The target is elongation factor Tu from Eubacteriales.

Target sequence: MSCLNKSDSQSQDKSSIYTVYIRDIFVIRNVGCIAAGVVEGADIRVGDDVDIIDAKGNRLQSKVMKIENPVEGSINIAPAGYAVGILLANINVGQLHSGDIITNEKK

Starting nanobody, numbered sequentially rather than by an antibody scheme: EVQLVESGGGVVQPGRSLRLSCAASGFTISDYIMHWVRQAPGKGLEWIGNILKSGALFYNPSLKSLVTISRDDSTNTLYLQMNSLRAEDTAIYYCARSSEGSFGLHIGYFESWGKGTLVTVSS

Structure prediction before any mutation:
Amino acid sequence: MSCLNKSDSQSQDKSSIYTVYIRDIFVIRNVGCIAAGVVEGADIRVGDDVDIIDAKGNRLQSKVMKIENPVEGSINIAPAGYAVGILLANINVGQLHSGDIITNEKK
Amino acid sequence: EVQLVESGGGVVQPGRSLRLSCAASGFTISDYIMHWVRQAPGKGLEWIGNILKSGALFYNPSLKSLVTISRDDSTNTLYLQMNSLRAEDTAIYYCARSSEGSFGLHIGYFESWGKGTLVTVSS
């Protein structure tokens, strides 16, 4: 019964996990907050559901709305190693801080 | 009038260091994200790194051990320090200004850039 249900995501393939450590945050008036950092781990994609983890371990849920890379501009997929600016859905500027982590790793 | 003027290029031996300058006029450099970009002979443009309004720095991973970007707000000048130069670092080096509020656009979205300064690394 319950042992057959893997849709609950009891574990997540580590090869699919990415992190982006937020190095800076800037606000575009009437658009939202952009978090700047470098992609580590797996590819991050526009449309991904993500968590933002603060220094105390608190999690906020968001979505990747846009990814910018300085050379390629607006992109849909950013591999590990890319410097990116990430526009996050439904996040107020006061909710993000440098040192917070963007990840798709589930709780 | 917005202008960016790169300087400090020249011929340098492999293994040496060089500091490039980018003098900005017509705007306050700390109000924008500023970039260094280079183009080697016969190659496409290669992004080197940027400095955000806050002073946060991002670098091309393949170059991060060789370069340091800094900004002097009192002289409205951007700098690129390059160390341990190699023949493959021969290029025209440009500074560029991003659109306001944009992290970093592809080359076609840089609002302003200079004419470049040539660095030649040869033995």
């Amino acid at each position: 019964m319950s042992c057959l249900n893997k849709s609950d995501s009891q574990s997540q393939d580590k090869s699919s996990i990415y992190t982006v450590y937020i190095r800076d945050i800037f606000v575009i008036r009437n658009v939202g907050c952009i978090a700047a950092g470098v992609v580590e781990g797996a590819d991050i994609r526009v449309g991904d559901d993500v968590d933002i983890i603060d220094a105390k371990g608190n999690r906020l849920q968001s979505k990747v709305m846009k990814i910018e890379n300085p050379v390629e501009g607006s992109i849909n997929i950013a591999p590990a190693g890319y410097a990116v600016g990430i526009l996050l859905a439904n996040i107020n500027v006061g909710q993000l801080h440098s040192g917070d982590i963007i990840t798709n790793e589930k709780k | 009038e917005v202008q960016l003027v790169e300087s400090g290029g020249g011929v340098v031996q492999p293994g040496r260091s060089l500091r490039l300058s980018c003098a900005a006029s017509g705007f306050t450099i700390s109000d924008y994200i500023m970039h260094w970009v280079r183009q080697a002979p016969g190659k496409g443009l290669e992004w080197i790194g940027n400095i955000l309004k806050s002073g946060a720095l991002f670098y091309n991973p393949s170059l991060k051990s060789l370069v340091t970007i800094s900004r002097d707000d009192s002289t409205n000048t951007l700098y690129l320090q390059m160390n341990s130069l190699r023949a493959e670092d021969t290029a025209i080096y440009y500074c560029a200004r991003s659109s306001e509020g944009s992290f970093g656009l592809h080359i076609g979205y840089f609002e302003s850039w200079g004419k470049g300064t040539l660095v030649t690394v040869s033995s």

All structures and binding outcomes here are computed, not measured.

## Round 1

Is the F103L/H106F variant, with two mutations in CDR3, a stronger binder than the starting design?

Prediction: No, it is weaker. Neither design can be placed reliably on the target, so no contacts explain the loss. The starting design remains the template, the best so far and the basis for the next mutations.

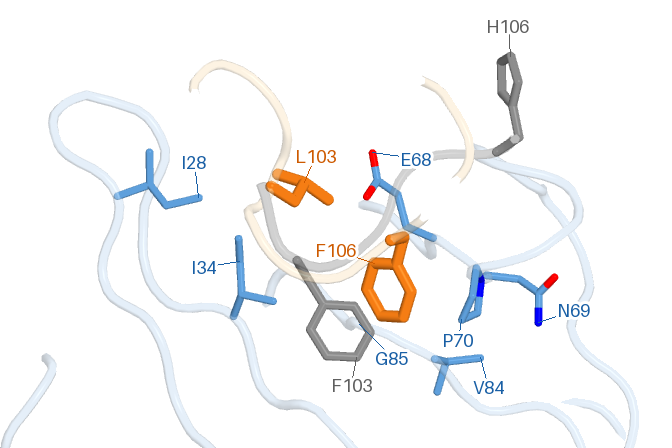
F103L/H106F near target I34, E68 and P70, with the old binder laid onto the new pose, old side chains in gray, new ones in orange and target residues in blue. Dashes in these pictures mark polar contacts in a single prediction; the discussion ignores those that don't recur across predictions.

## Round 2

Would H35W/H106W, in CDR1 and CDR3, count as an affinity-maturing change?

Prediction: No, it erodes affinity. Two tryptophans add considerable bulk, but the binding mode is uncertain before and after, so the cause is unknown. The template stays.

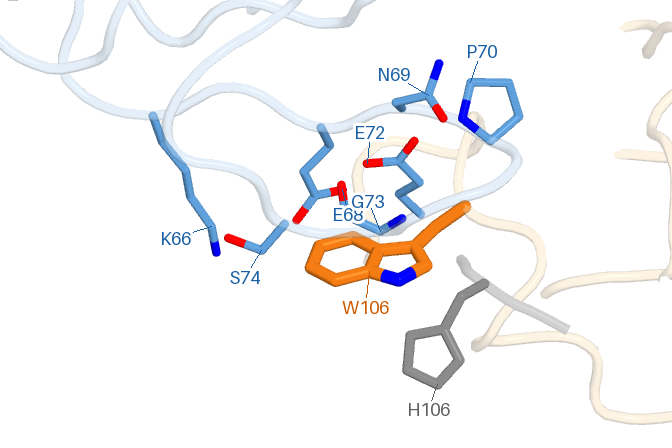
H106W near target E68, P70 and G73, with the old binder laid onto the new pose.

## Round 3

Should the CDR3 variant F103Y/G104A be considered a downgrade from the template?

Prediction: Yes, a downgrade. Adding a hydroxyl and replacing a flexible glycine leave the nanobody without a settled position on the target. Neither mutation is kept.

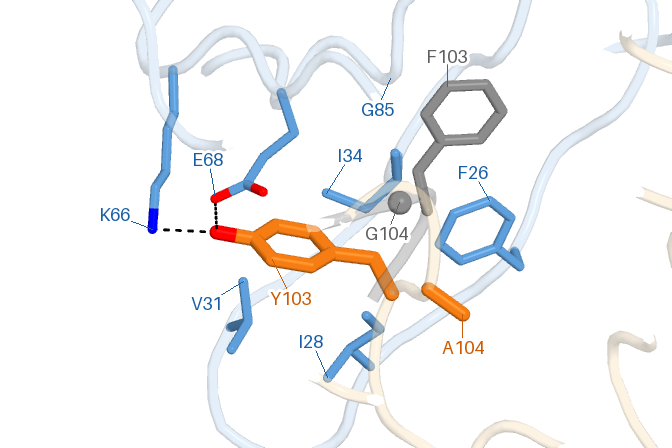
F103Y/G104A near target F26, I34 and E68.

## Round 4

Does A56L/S102Y, in CDR2 and CDR3, sacrifice binding strength?

Prediction: Yes, strength is sacrificed. Both small side chains grow, but there is no dependable interface from which to read their effect. The template is unchanged.

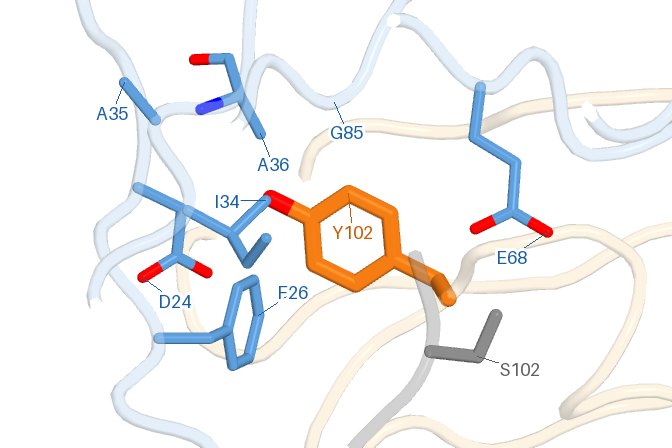
S102Y near target D24, F26 and A36.

## Round 5

Is the CDR3 variant F103N/H106L a stronger binder?

Prediction: No, it is a weaker one. Position 103 becomes polar and 106 aliphatic, while the contacts remain unresolved. The pair is dropped.

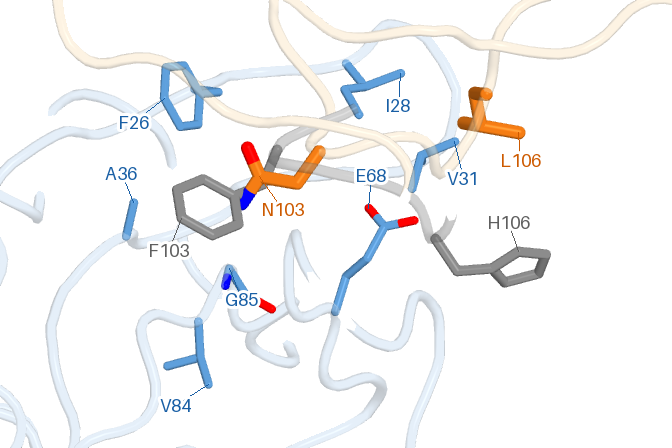
F103N/H106L near target F26, I28 and E68.

## Round 6

Would S54R/F58T, both in CDR2, mature affinity?

Prediction: No, affinity erodes. The loop gains a positive charge and loses an aromatic ring, but without a trustworthy pose neither can be blamed. The template stands.

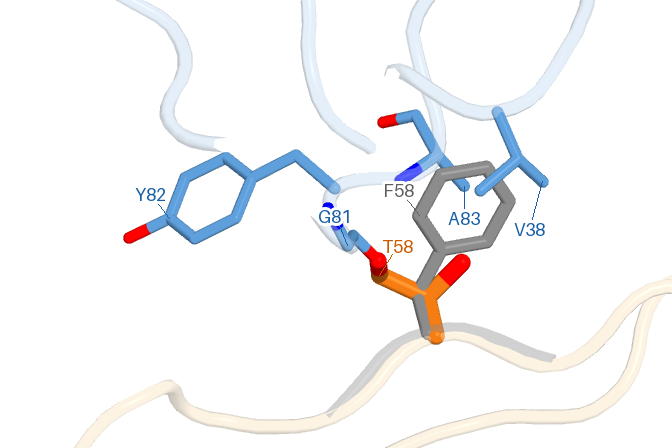
F58T near target V38, Y82 and A83, with the old binder laid onto the new pose.

## Round 7

Is L52S/L57E, also in CDR2, a downgrade from the template?

Prediction: Yes, it is a step down. Replacing two leucines with polar residues removes hydrophobic surface, though the placement is too uncertain to show whether that matters. Both mutations are discarded.

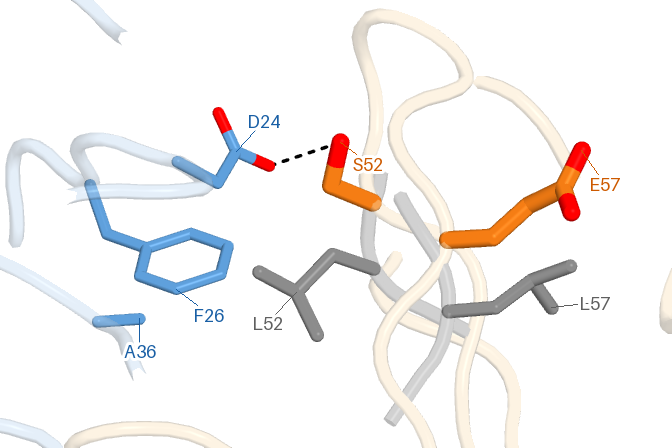
L52S/L57E near target D24, F26 and A36.

## Round 8

Does S102I/G104R, in CDR3, give up binding strength?

Prediction: Yes, strength falls. The bulkier, more positive loop still yields no clear binding mode to interpret. The starting design remains the template.

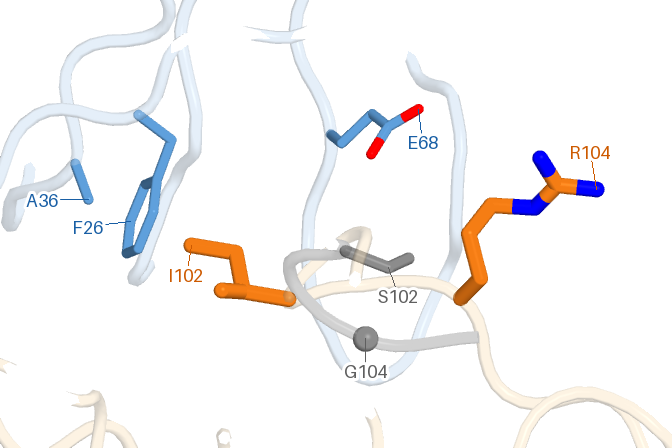
S102I/G104R near target F26, A36 and E68, with the old binder laid onto the new pose.

## Round 9

Is the F58L/F103L variant, altered in CDR2 and CDR3, a stronger binder?

Prediction: Yes, far stronger. A well-defined interface appears where the template has none. Binder L58 rests against target R23, G37 and V38. Binder L103 nestles among target I34, K66, I67, E68 and L87, and its backbone hydrogen-bonds to E68.

Leucine is smaller and more adaptable than phenylalanine, and may fit these target strands better. Neither mutation is tested alone, however, and F103L also belongs to the losing pair of round 1. This variant becomes the template.

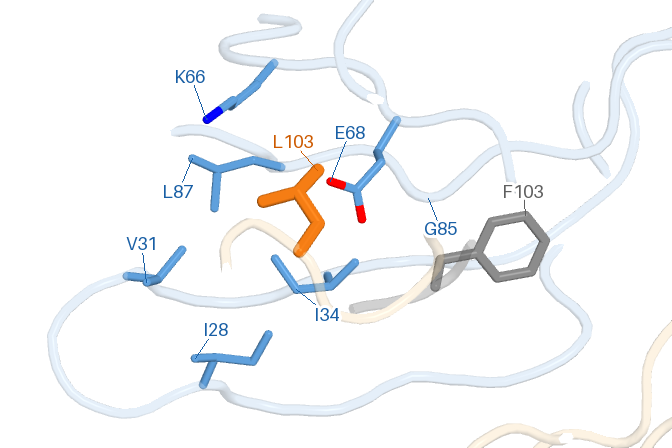
F103L near target I34, K66, E68 and L87, with the old binder laid onto the new pose.

## Round 10

Would L58F/S102K, in CDR2 and CDR3, be an affinity-maturing change?

Prediction: No, it erodes affinity severely. In the template, L58 lies against target R23, G37 and V38, while S102 hydrogen-bonds to target K66 and E68. The variant has no reliable placement. The restored ring may crowd its site, or the lysine may be repelled by target K66. The template stays.

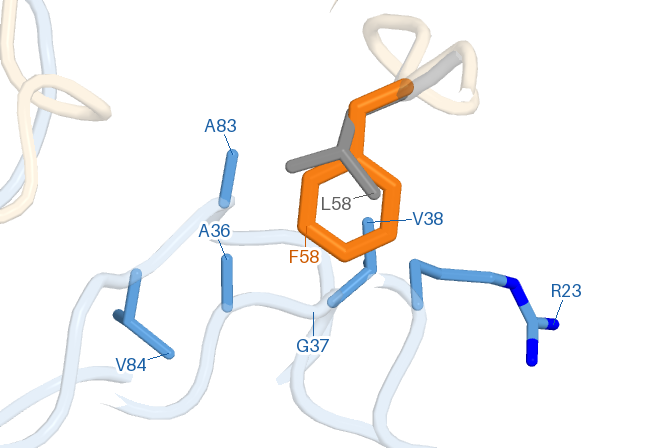
L58F near target R23, G37 and V38, with the variant laid onto the template's pose.

## Round 11

Should the CDR3 variant L103W/H106M be regarded as a downgrade?

Prediction: Yes, a large one. The defined binding mode disappears. Tryptophan may be too big for the site L103 fills beside target I34 and L87. Binder H106 contacts target E68, V71 and G73 and hydrogen-bonds to the backbone of V71, a bond that methionine is poorly suited to replace. Neither mutation is kept.

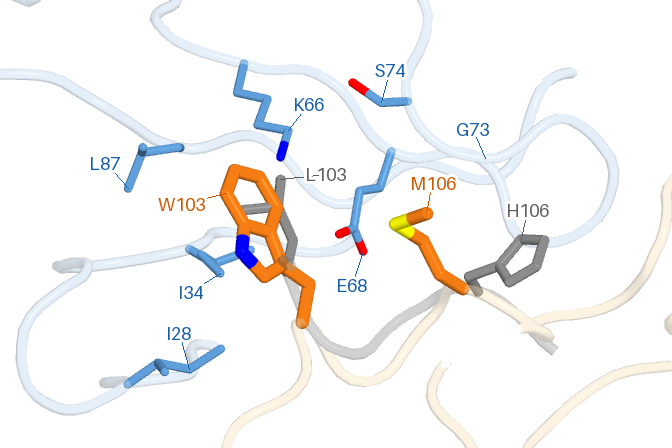
L103W/H106M near target I34, E68, G73 and L87.

## Round 12

Does L52Q/L105D, in CDR2 and CDR3, sacrifice binding strength?

Prediction: Yes, a great deal. In the template, L52 touches target R23, D24 and A36, and L105 touches target E68, P70 and V84. With polar replacements, the pose becomes uncertain. Lost hydrophobic packing is a plausible cause, as is repulsion between the new aspartate and target E68. The template is retained.

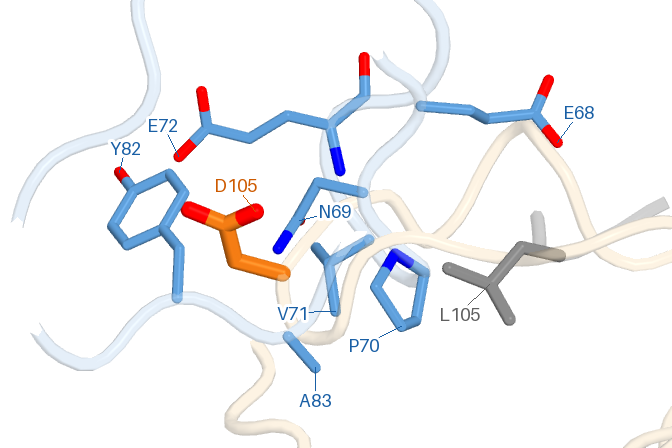
L105D near target E68, P70 and A83, with the variant laid onto the template's pose.

## Round 13

Is the CDR2 variant L52F/L57T a stronger binder?

Prediction: Yes, much stronger. Binder F52 keeps the leucine's contacts with target D24 and A36 and exchanges R23 for F26, bringing two aromatic rings together. Binder L57 has no lasting contact, whereas T57 hydrogen-bonds through its backbone to target R23.

Either gain may account for the improvement, which comes despite binder S102 losing its hydrogen bond to target K66. Both mutations join the template.

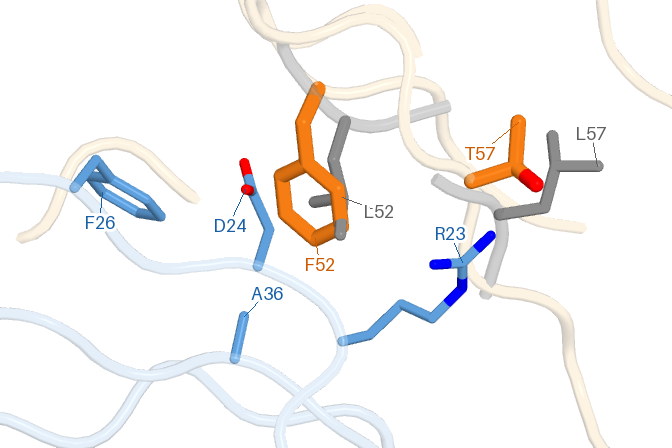
L52F/L57T near target R23, D24, F26 and A36.

## Round 14

Would F52Y/A56Y, again in CDR2, mature affinity?

Prediction: No, affinity erodes sharply. Binder Y52 meets the same target residues as F52, namely D24, F26 and A36. Binder A56 sits against target D24, but Y56 only grazes R23. This suggests that position 56 lacks room for a ring, although the new hydroxyl at 52 could also carry a cost. The template stands.

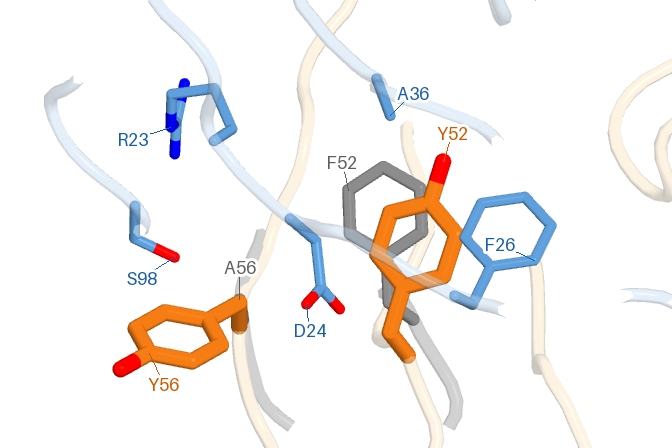
F52Y/A56Y near target R23, D24, F26 and S98.

## Round 15

Is A56S/S102G, in CDR2 and CDR3, a downgrade from the template?

Prediction: No, an upgrade. Binder S56 preserves alanine's contact with target D24 and adds a hydrogen bond to the backbone of target R23. At 102, glycine gives up serine's hydrogen bond to target E68 and only brushes I28, V31 and E68. Elsewhere, binder H106 gains a hydrogen bond to the backbone of target P70, while binder L105 loses contact with target V84.

The benefit may come from the small hydroxyl at 56, a more flexible CDR3, or both. The pair is carried forward.

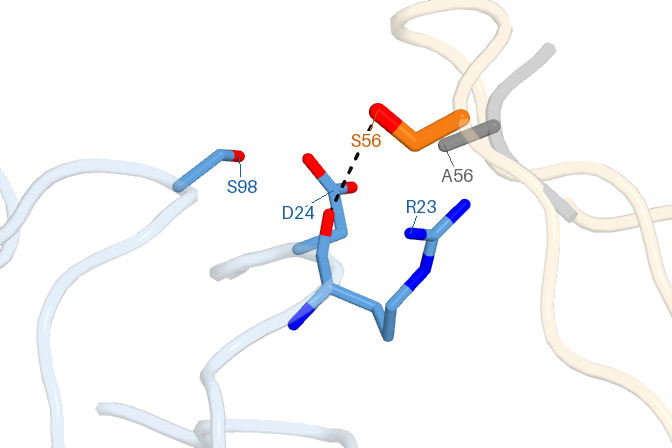
A56S near target R23, D24 and S98.

## Round 16

Does G102T/L103I, in CDR3, cost binding strength?

Prediction: Yes, strength drops steeply. Like the glycine before it, binder T102 makes little contact, just skimming target I28. Binder I103 retains target I34, K66 and E68 and adds I28, but loses I67, L87 and the backbone hydrogen bond to E68.

Both new residues branch next to the backbone, which may distort the loop. Added packing of binder L105 against target P70 and V84 evidently does not compensate, and the template stays.

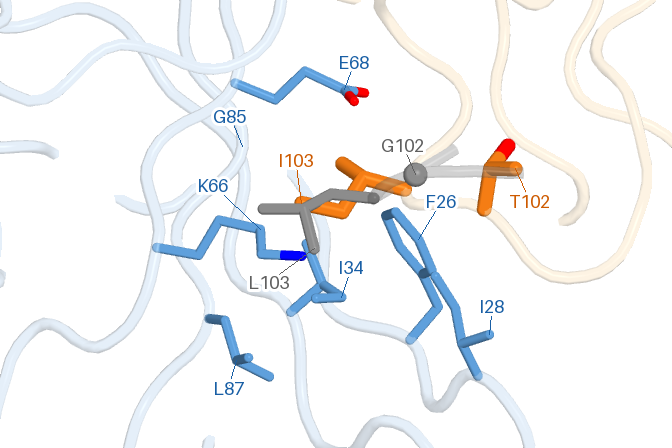
G102T/L103I near target I28, I34, E68 and L87.

## Round 17

Is the I33V/L103D variant, altered in CDR1 and CDR3, a stronger binder?

Prediction: No, it is far weaker. In the template, I33 touches target F26, and L103 sits among target I34, K66, I67, E68 and L87. The variant can no longer be placed with confidence. Aspartate probably fares badly between hydrophobic residues and a glutamate, and the shorter valine may also contribute. Neither mutation is adopted.

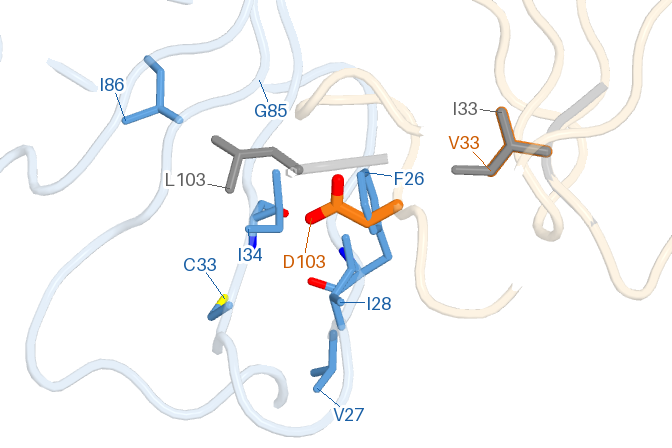
I33V/L103D near target F26, I28 and I34, with the variant laid onto the template's pose.

## The resulting design

The best design is the template from round 15, carrying L52F/A56S/L57T/F58L/S102G/F103L. It is predicted to bind far better than the start, with a confidently modelled interface.

Final sequence: EVQLVESGGGVVQPGRSLRLSCAASGFTISDYIMHWVRQAPGKGLEWIGNIFKSGSTLYNPSLKSLVTISRDDSTNTLYLQMNSLRAEDTAIYYCARSSEGGLGLHIGYFESWGKGTLVTVSS

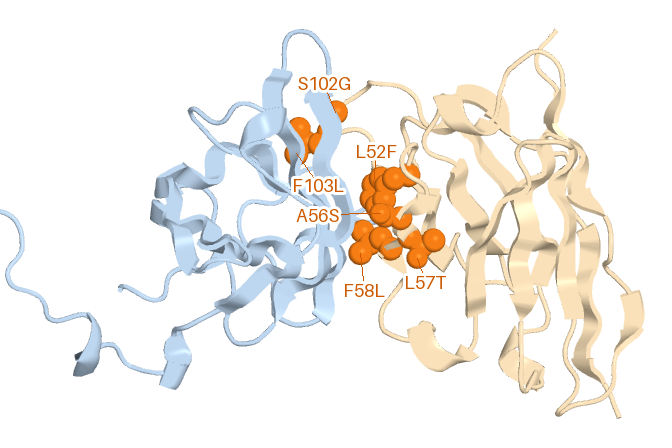
The final complex, with the target in pale blue, the binder in pale orange and side chains that differ from the start as orange spheres.

## What the target wants

In CDR3, the predictions favor leucine at 103, against target I34, I67 and L87. The backbone of binder residues 103 to 106 hydrogen-bonds to target E68, and H106 and I107 bond to the backbone of target P70, so loop shape probably matters alongside side-chain chemistry. The favored loop has glycines at 102 and 104, leucine at 105 and histidine at 106.

In CDR2, they favor phenylalanine at 52, which joins CDR1 residue I33 against target F26. Small polar residues at 54, 56 and 57 supply hydrogen bonds to target D24 and R23, and leucine at 58 covers target R23, G37 and A83. The binder's framework extends the interface, with W47 on target P70 and A83, and P61 on target V38.

The predictions disfavor variants with aromatic, polar or beta-branched residues at 103, larger side chains at 56, 102 or 104, polar replacements at 52 or 105, phenylalanine at 58, or substitutions of H106. Because every mutation is tested in a pair, these preferences for single positions remain inferences.